# Reading the interface of a minibinder against a bacterial DUF2203 protein

The target is a bacterial DUF2203 domain-containing protein: MSAVPFRRYFTVEEARALLPTLRPLIQRVQQIAHELGADFGQRKLLSVWSRAIENGGNPLASRLWKCLHELMECLQQIHATGALVKDVRLGLVDFPHWRDGRAVFLCWRCDEDDIYFWHELDAGYRGRQPL

The starting design is a 75-residue minibinder: MNFADFLDPEEFKLMVLVYREAAKDAARKGDKKELRKMRKSLIRLYEMSKDSNISDEDIKEAAKAIDEIDALIKR

Predicted complex (target, then binder):
């Protein structure tokens, strides 16, 4: 039963104060993930795999790792805030929050101009409720 | 909750492979500066994977890849 304690719990105001920092980071993650989806589609990833087996090296891999590096940098910055990326494609971010004596998530989608919703830890985006 | 919530375990394996192959290419060119960047980046991927649904076996492969890059730097 013990939920893993989160490293940080946010008030609504604390979470809202992070949005100017988080929005561009999440948007950049979305952009890279979209480009990786187009480039990492089974065809391109299988090409890297096949060339690695046959040739012992792959110049395409040199280009792809730079995209991965930038993705890792952005994700690390987001993780350092204590915010939790729940869905990259939707730009969905949860913030651990105390509400009525229990842990819940403040729920934000990066195309929303502010934080307006919360949900129970096990409810997810579809179960979110107005603050 | 972390990185792996939006990437599946097969993508993780392929990412590690990308680092391994890019490192071999950089090593052939003698580009140790690039190798150090790759090592740092792969360490971050490795650290993120430990709080995820990635199997212990796949996490160990990432650690082995880091050691391989270290060896290439030290040549």
């Amino acid at each position: 039963m013990s939920a893993v304690p989160f490293r940080r719990y946010f008030t609504v105001e604390e979470a809202r104060a992070l949005l100017p920092t988080l929005r561009p980071l999440i948007q950049r993650v979305q952009q890279i993930a979209h480009e990786l989806g187009a480039d990492f589609g089974q065809r391109k990833l299988l090409s890297v795999w096949s060339r690695a087996i046959e040739n012992g090296g792959n110049p395409l891999a040199s280009r792809l790792w730079k995209c991965l590096h930038e993705l890792m940098e952005c994700l690390q910055q987001i993780h350092a805030t204590g915010a939790l990326v729940k869905d990259v494609r939707l730009g969905l971010v949860d913030f651990p929050h105390w509400r009525d004596g229990r842990a819940v998530f403040l729920c934000w989608r990066c195309d929303e101009d502010d934080i307006y919703f919360w949900h129970e830890l096990d409810a997810g985006y579809r179960g979110r409720q107005p603050l | 909750m972390n990185f792996a919530d939006f990437l599946d375990p097969e993508e993780f394996k392929l990412m590690v492979l990308v680092y391994r192959e890019a490192a071999k290419d950089a090593a052939r060119k003698g580009d140790k500066k690039e190798l150090r960047k790759m090592r740092k980046s792969l360490i971050r991927l490795y650290e993120m994977s430990k709080d995820s649904n990635i199997s212990d076996e796949d996490i160990k492969e990432a650690a082995k890849a880091i050691d391989e890059i270290d060896a290439l730097i030290k040549r």

The site centres on a helical stretch of the target carrying A61, L64, W65, L68, H69 and M72. Two binder helices meet this largely nonpolar surface, with V18, A22, E34, K37 and M38 gathered around target W65. The binder's first helix also reaches target L45 and W49, while its opening loop lies against target L75 and V88.

All structures and binding changes here come from computer prediction, with nothing measured at the bench. Target residues are labelled as such, and all others belong to the binder.

## M to I at position 38

M38, in the second helix, rests against target W65. Swapping it for I is predicted to strengthen binding, and the swap is carried forward. I38 keeps the ring contact, while V18 gains target F40 and R28 hydrogen bonds to the backbone of target N55. A branched, less flexible side chain may give the ring a firmer seat.

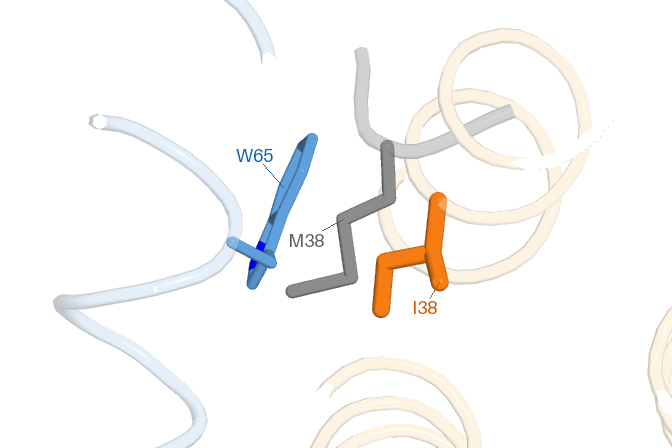
M to I at position 38 beside target W65, with the old side chain gray, the new one orange and the target blue. The close-ups each come from a single predicted structure, whose polar contacts are dashed; some don't hold up in repeat predictions, and the text doesn't count them.

## V to Y at position 18, K to W at position 37

V18 sits among target F40, A61, L64 and W65, and K37 lies along that same W65. Making both aromatic is expected to reduce affinity sharply relative to the best design so far. No reliable pose emerges, though crowding at the enclosed position 18 is a plausible cause.

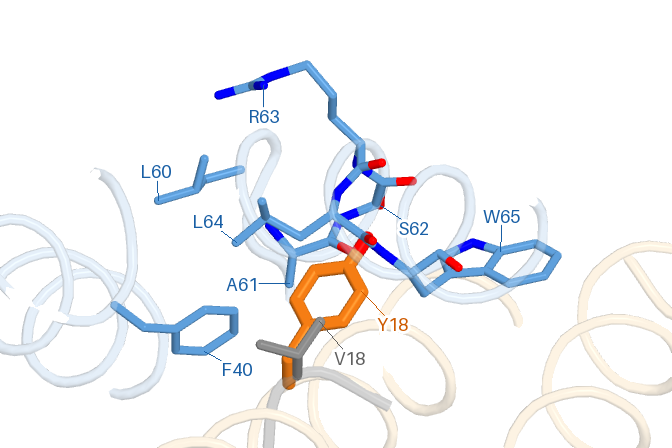
V to Y at position 18, laid onto the earlier pose near target F40, A61, L64 and W65.

## L to Y at position 7, I to H at position 38

L7, in the opening loop, grazes target R89, while I38 supports target W65. The predicted effect of Y and H here is strongly negative, leaving the binder's placement uncertain. Polar H may be a poor substitute beside the ring, but either swap could be responsible.

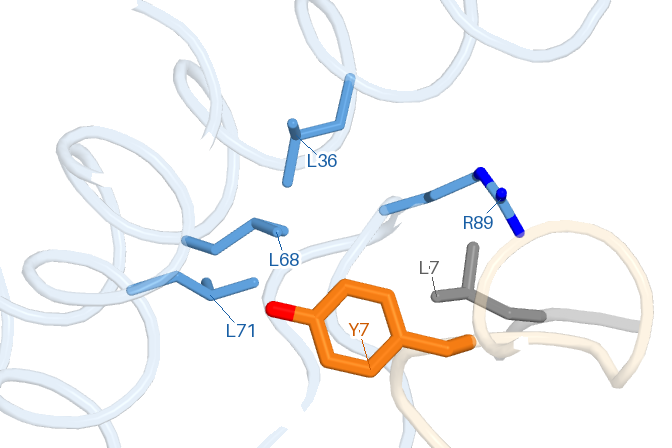
L to Y at position 7, laid onto the earlier pose near target L36, L68, L71 and R89.

## L to M at position 17, D to Q at position 25

In the first helix, L17 touches target W49, while D25 meets target G57 and hydrogen bonds to target G56 and S62. This pair of swaps is expected to enhance affinity, giving a new best design so far.

The binder shifts. M17 reaches target I53 and E54, and Q25 hydrogen bonds to the backbone of target N58. E11 gains target K44 and the backbone of target L45, although some nonpolar contacts elsewhere disappear. The benefit may lie in this reseating, and neither swap can claim it alone.

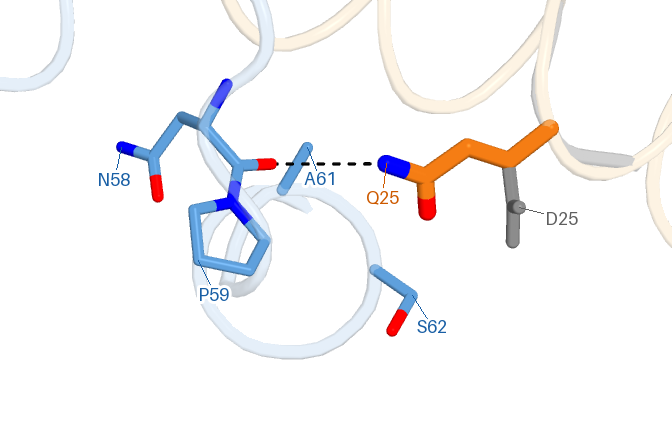
D to Q at position 25 near target N58, P59, A61 and S62, with the old binder laid onto the new pose.

## K to R at position 37, I to Y at position 38

K37 and I38 both lean on target W65. Enlarging them to R and Y is predicted to destabilize the complex severely. There is no dependable pose to inspect, but the space around the ring may be too tight for the added bulk.

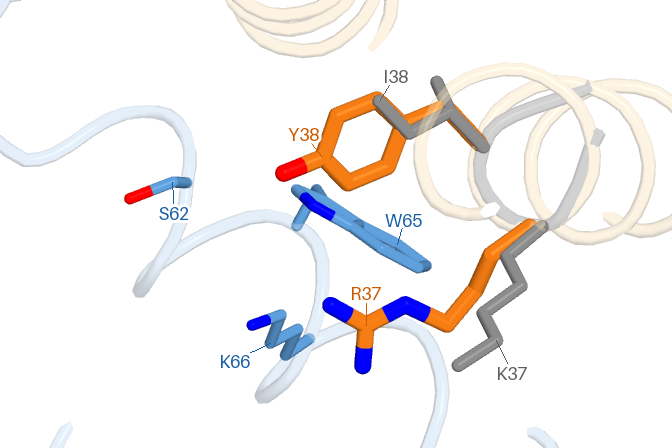
K to R at position 37 and I to Y at position 38, laid onto the earlier pose near target S62, W65 and K66.

## E to Q at position 21

E21, in the first helix, lies against target G57 and A61. Swapping it for Q is predicted to weaken binding. Q21 only skims target G57, N58 and A61, and E11 loses its hold on the target's K44 to L46 loop. Since E and Q are similar in size, charge or hydrogen bonding probably matters here.

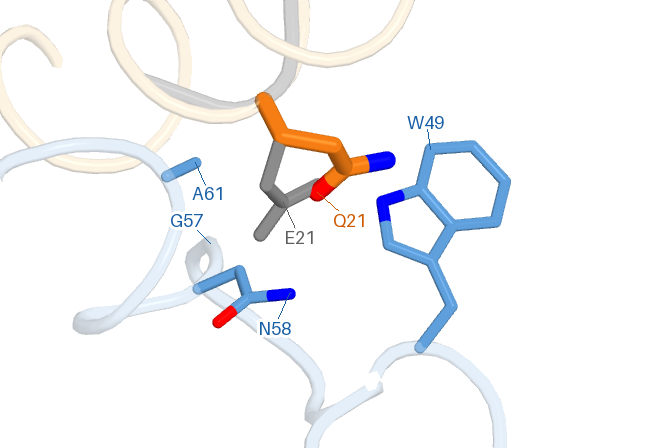
E to Q at position 21 near target W49, G57, N58 and A61, with the old binder laid onto the new pose.

## D to E at position 5, M to R at position 15

D5, in the loop, brushes target R43, and M15, in the first helix, contacts target L68. Together the swaps are predicted to be very damaging, with no trustworthy pose. Pushing a charged R into a nonpolar patch seems a likelier cause than lengthening D to E.

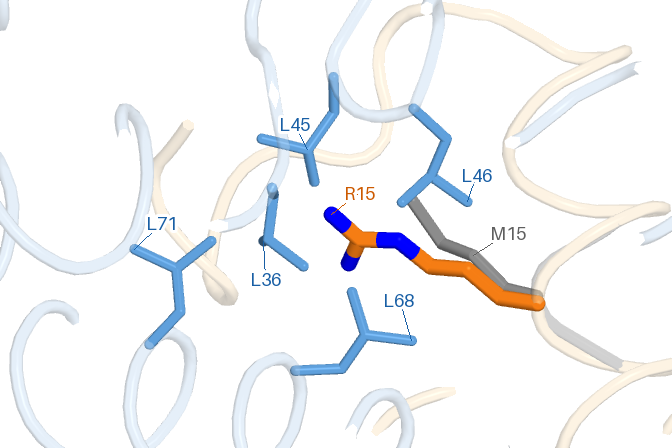
M to R at position 15, laid onto the earlier pose near target L45, L46, L68 and L71.

## L to T at position 14, Y to R at position 19

L14 nestles among target L46, S50, I53 and E54, while Y19 meets target W65. With T and R in their places, predicted binding is far weaker and the pose unresolved. Both swaps remove nonpolar surface from the first helix, which may loosen it in two places.

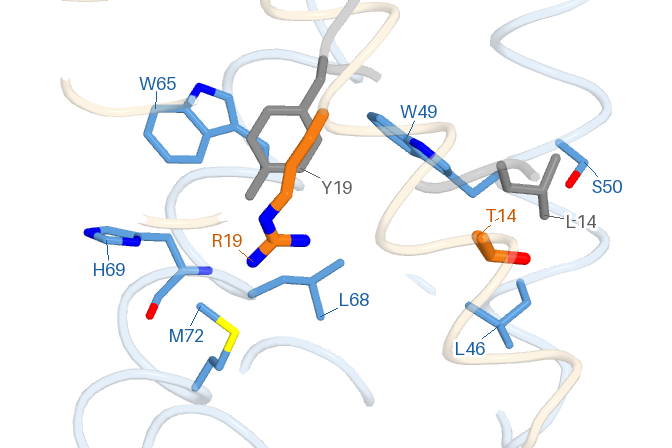
L to T at position 14 and Y to R at position 19, with target L46, W49, W65 and L68.

## M to P at position 1, D to F at position 8

In the opening loop, M1 lightly touches target V85 and D8 forms a salt bridge with target K44. The predicted effect of these swaps is negative. Neither P1 nor F8 holds a steady contact, and although L14 gains target W49, E11 lets go of target K44 and L45. Losing the charge pair may unsettle this end of the interface.

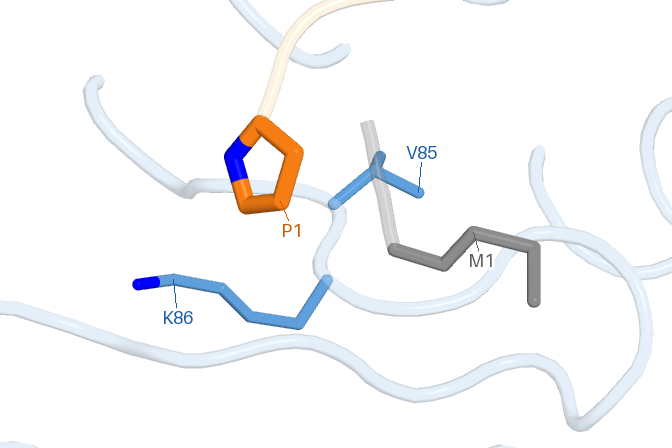
M to P at position 1 near target V85 and K86, with the old binder laid onto the new pose.

## A to K at position 22, M to R at position 48

A22 fits against target A61 and W65, and M48, in the second helix, covers target M72. Introducing K and R is expected to reduce affinity greatly. No convincing pose remains, perhaps because long, charged side chains suit neither nonpolar spot.

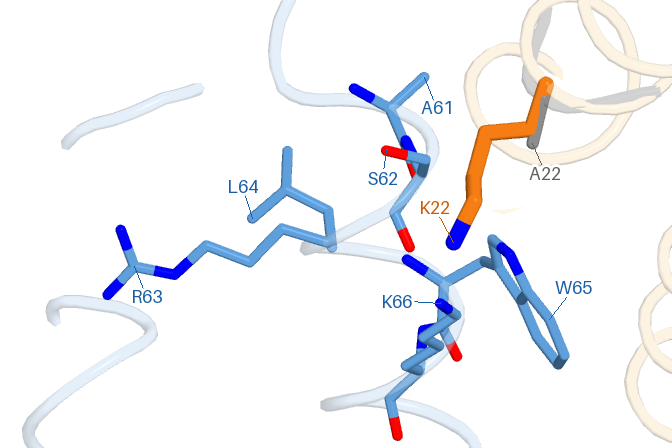
A to K at position 22, laid onto the earlier pose near target A61, S62 and W65.

## I to R at position 38, S to N at position 41

I38 and S41 both touch target W65, and S41 also hydrogen bonds to target H69. This design is predicted to bind much more weakly, and its placement is unclear. R brings charge to a nonpolar contact, while N may be too long to preserve the hydrogen bond.

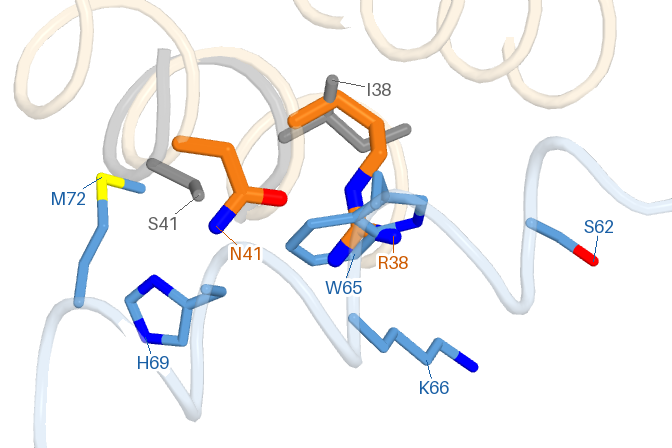
I to R at position 38 and S to N at position 41, laid onto the earlier pose near target W65, K66 and H69.

## Y to W at position 19, A to Y at position 22

Y19 and A22 border target W65, with A22 also against target A61. Placing W and Y here is predicted to destabilize the complex badly. Without a credible pose the reason is a guess, but larger rings could hold the helices apart.

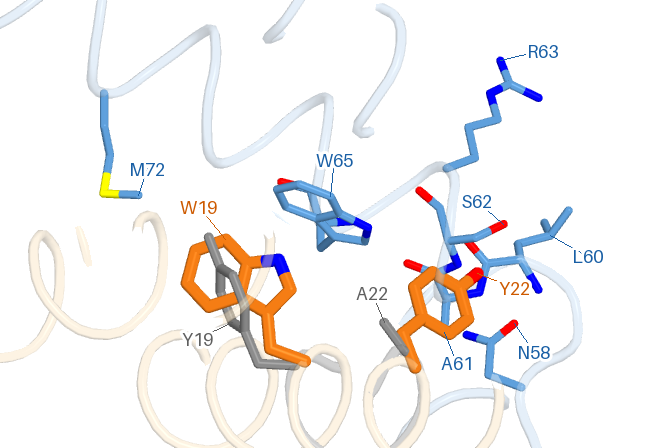
Y to W at position 19 and A to Y at position 22, laid onto the earlier pose near target A61, S62, W65 and M72.

## M to Y at position 1, F to V at position 6

M1 has only a glancing contact with target V85, whereas F6 reaches target F40, L45, L75 and V88. The swaps are predicted to be tolerated, with essentially no change, and are not kept. Y1 finds target H79 and V6 touches target V85 and V88. This end of the loop may be adaptable, or a gain may offset a loss.

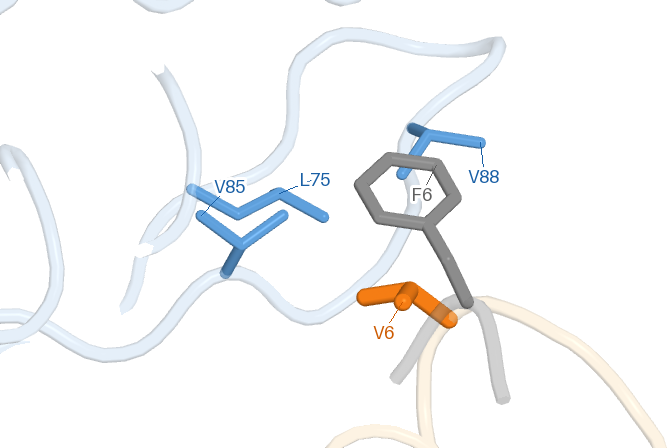
F to V at position 6 near target L75, V85 and V88, with the old binder laid onto the new pose.

## E to K at position 11

E11 lies beside target K44 and hydrogen bonds to the backbone of target L45 and L46. Reversing its charge is expected to reduce affinity. K11 makes no lasting contact, probably because it cannot accept hydrogen bonds from backbone NH groups and faces a positively charged loop.

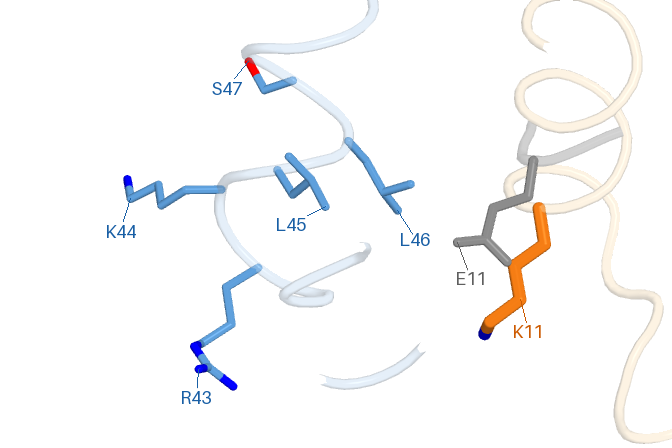
E to K at position 11, with target R43, K44, L45 and L46.

## E to R at position 11, R to E at position 44

E11 grips the target's K44 to L46 loop, and R44, in the second helix, rests on target M72. Exchanging their charges is predicted to be damaging. R11 touches target F40 in place of the backbone bonds, and E44 sits near the likewise negative target E73. Lost bonds and repulsion could both contribute.

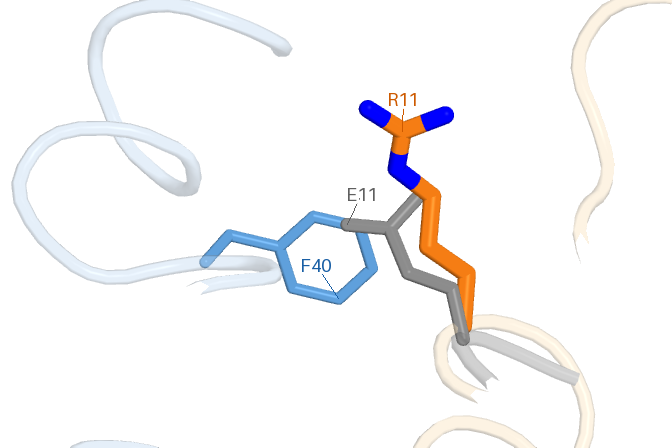
E to R at position 11 near target F40, with the old binder laid onto the new pose.

## K to R at position 37

K37, which runs along target W65, is now swapped alone. The predicted effect is negative. R37 keeps the ring contact, but the binder shifts and E11 loses contacts with target K44 and L45, suggesting that the broader side chain disturbs the seating. The earlier design that also had Y38 fares far worse, so Y38 appears to add harm in that pairing.

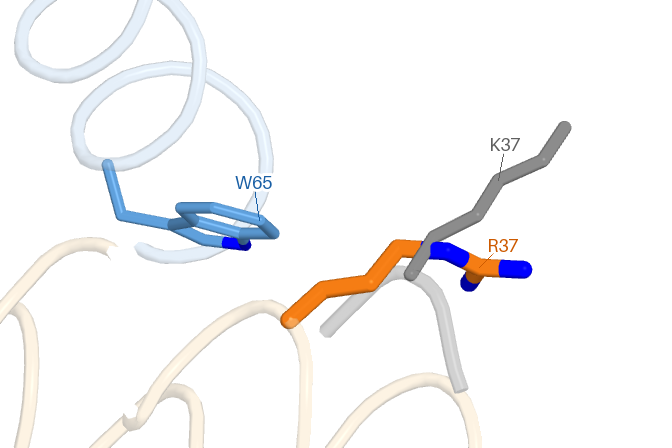
K to R at position 37 beside target W65.

## Q to M at position 25, I to A at position 38

Q25 hydrogen bonds to the backbone of target N58, and I38 buttresses target W65. Swapping in M and A is predicted to weaken binding drastically, with no settled pose. M lacks Q's amide and A probably leaves a gap by the ring, though their effects cannot be separated.

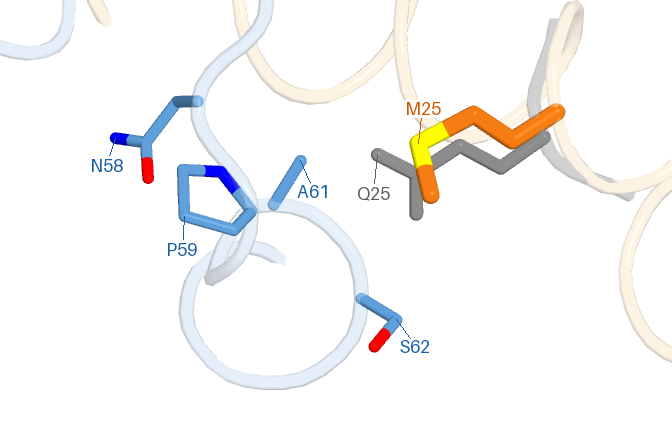
Q to M at position 25, laid onto the earlier pose near target N58, P59, A61 and S62.

## M to P at position 1, L to Q at position 14

M1 just reaches target V85, while L14 contacts target L46, S50, I53 and E54. These swaps are predicted to be advantageous, and both enter the best design so far.

P1 brushes target H79, Q14 lies against target W49, and L7 gains target F40 and L45, while M17 loses target I53. Q may suit a partly exposed ring, since it can cover the surface while its amide stays hydrated. Its fuller contact makes it the likelier contributor, but neither swap is tested alone.

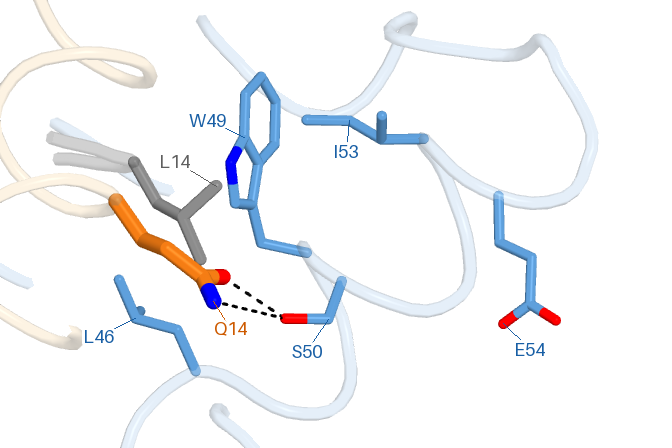
L to Q at position 14, with target L46, W49, S50, I53 and E54.

## E to Q at position 21, alongside P1 and Q14

E21 now touches target W49 and A61. In this setting, the swap to Q is expected to reduce affinity steeply. Q21 again makes only faint contact with target G57, N58 and A61, and the distant L7 loses target F40 and R43. Both tests suggest that E21 helps position the binder as a whole.

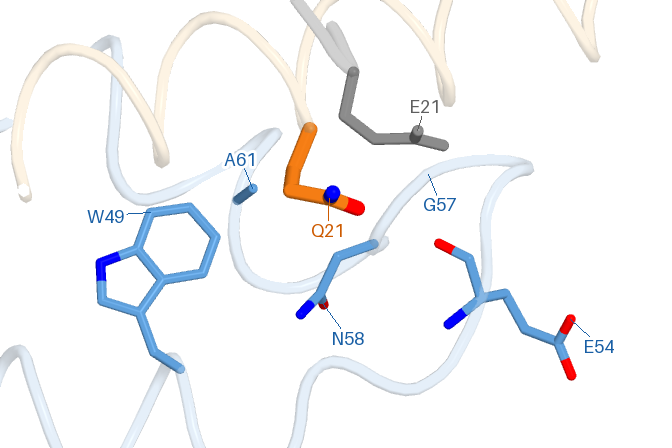
E to Q at position 21, with target W49, E54, G57, N58 and A61.

## The final design and what the target wants

The best design overall is: PNFADFLDPEEFKQMVMVYREAAKQAARKGDKKELRKIRKSLIRLYEMSKDSNISDEDIKEAAKAIDEIDALIKR

It carries M to P at position 1, L to Q at position 14, L to M at position 17, D to Q at position 25 and M to I at position 38. Its interface is modelled with confidence, and it is predicted to bind far more strongly than the start.

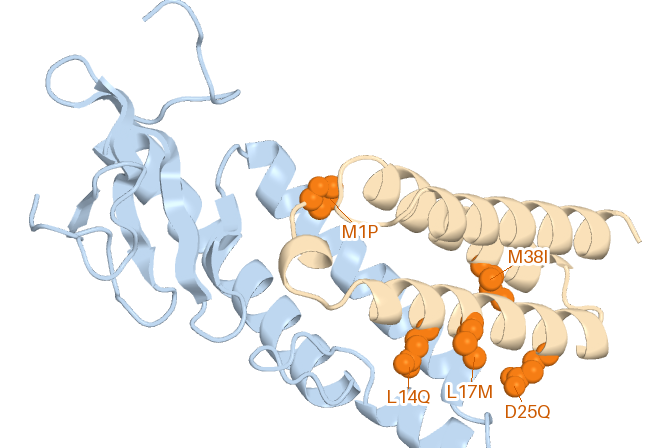
The final complex, with the target pale blue, the binder pale orange and side chains that differ from the start as orange spheres.

The predictions favor a close fit around target W65, built from compact V18, A22 and I38, flanked by Y19 and K37, with a small S41 bonding to target H69. They favor nonpolar side chains next door, M15 against target L68 and L45 and M48 against target M72. Designs adding bulk or charge to this core fare poorly, though most of that evidence comes from paired swaps.

Around the rim, the predictions favor polar partners. Single swaps support E11, which holds the backbone of target L45 and L46, and E21, beside target W49 and A61. The final model also places D8 at target R43, Q14 at target W49, Q25 at target N58 and R44 in a salt bridge with target E73. Positions 1 and 6 appear more forgiving. The changes to avoid are a positive charge at position 11, loss of the acid at position 21, and crowding or hollowing out the seat for target W65.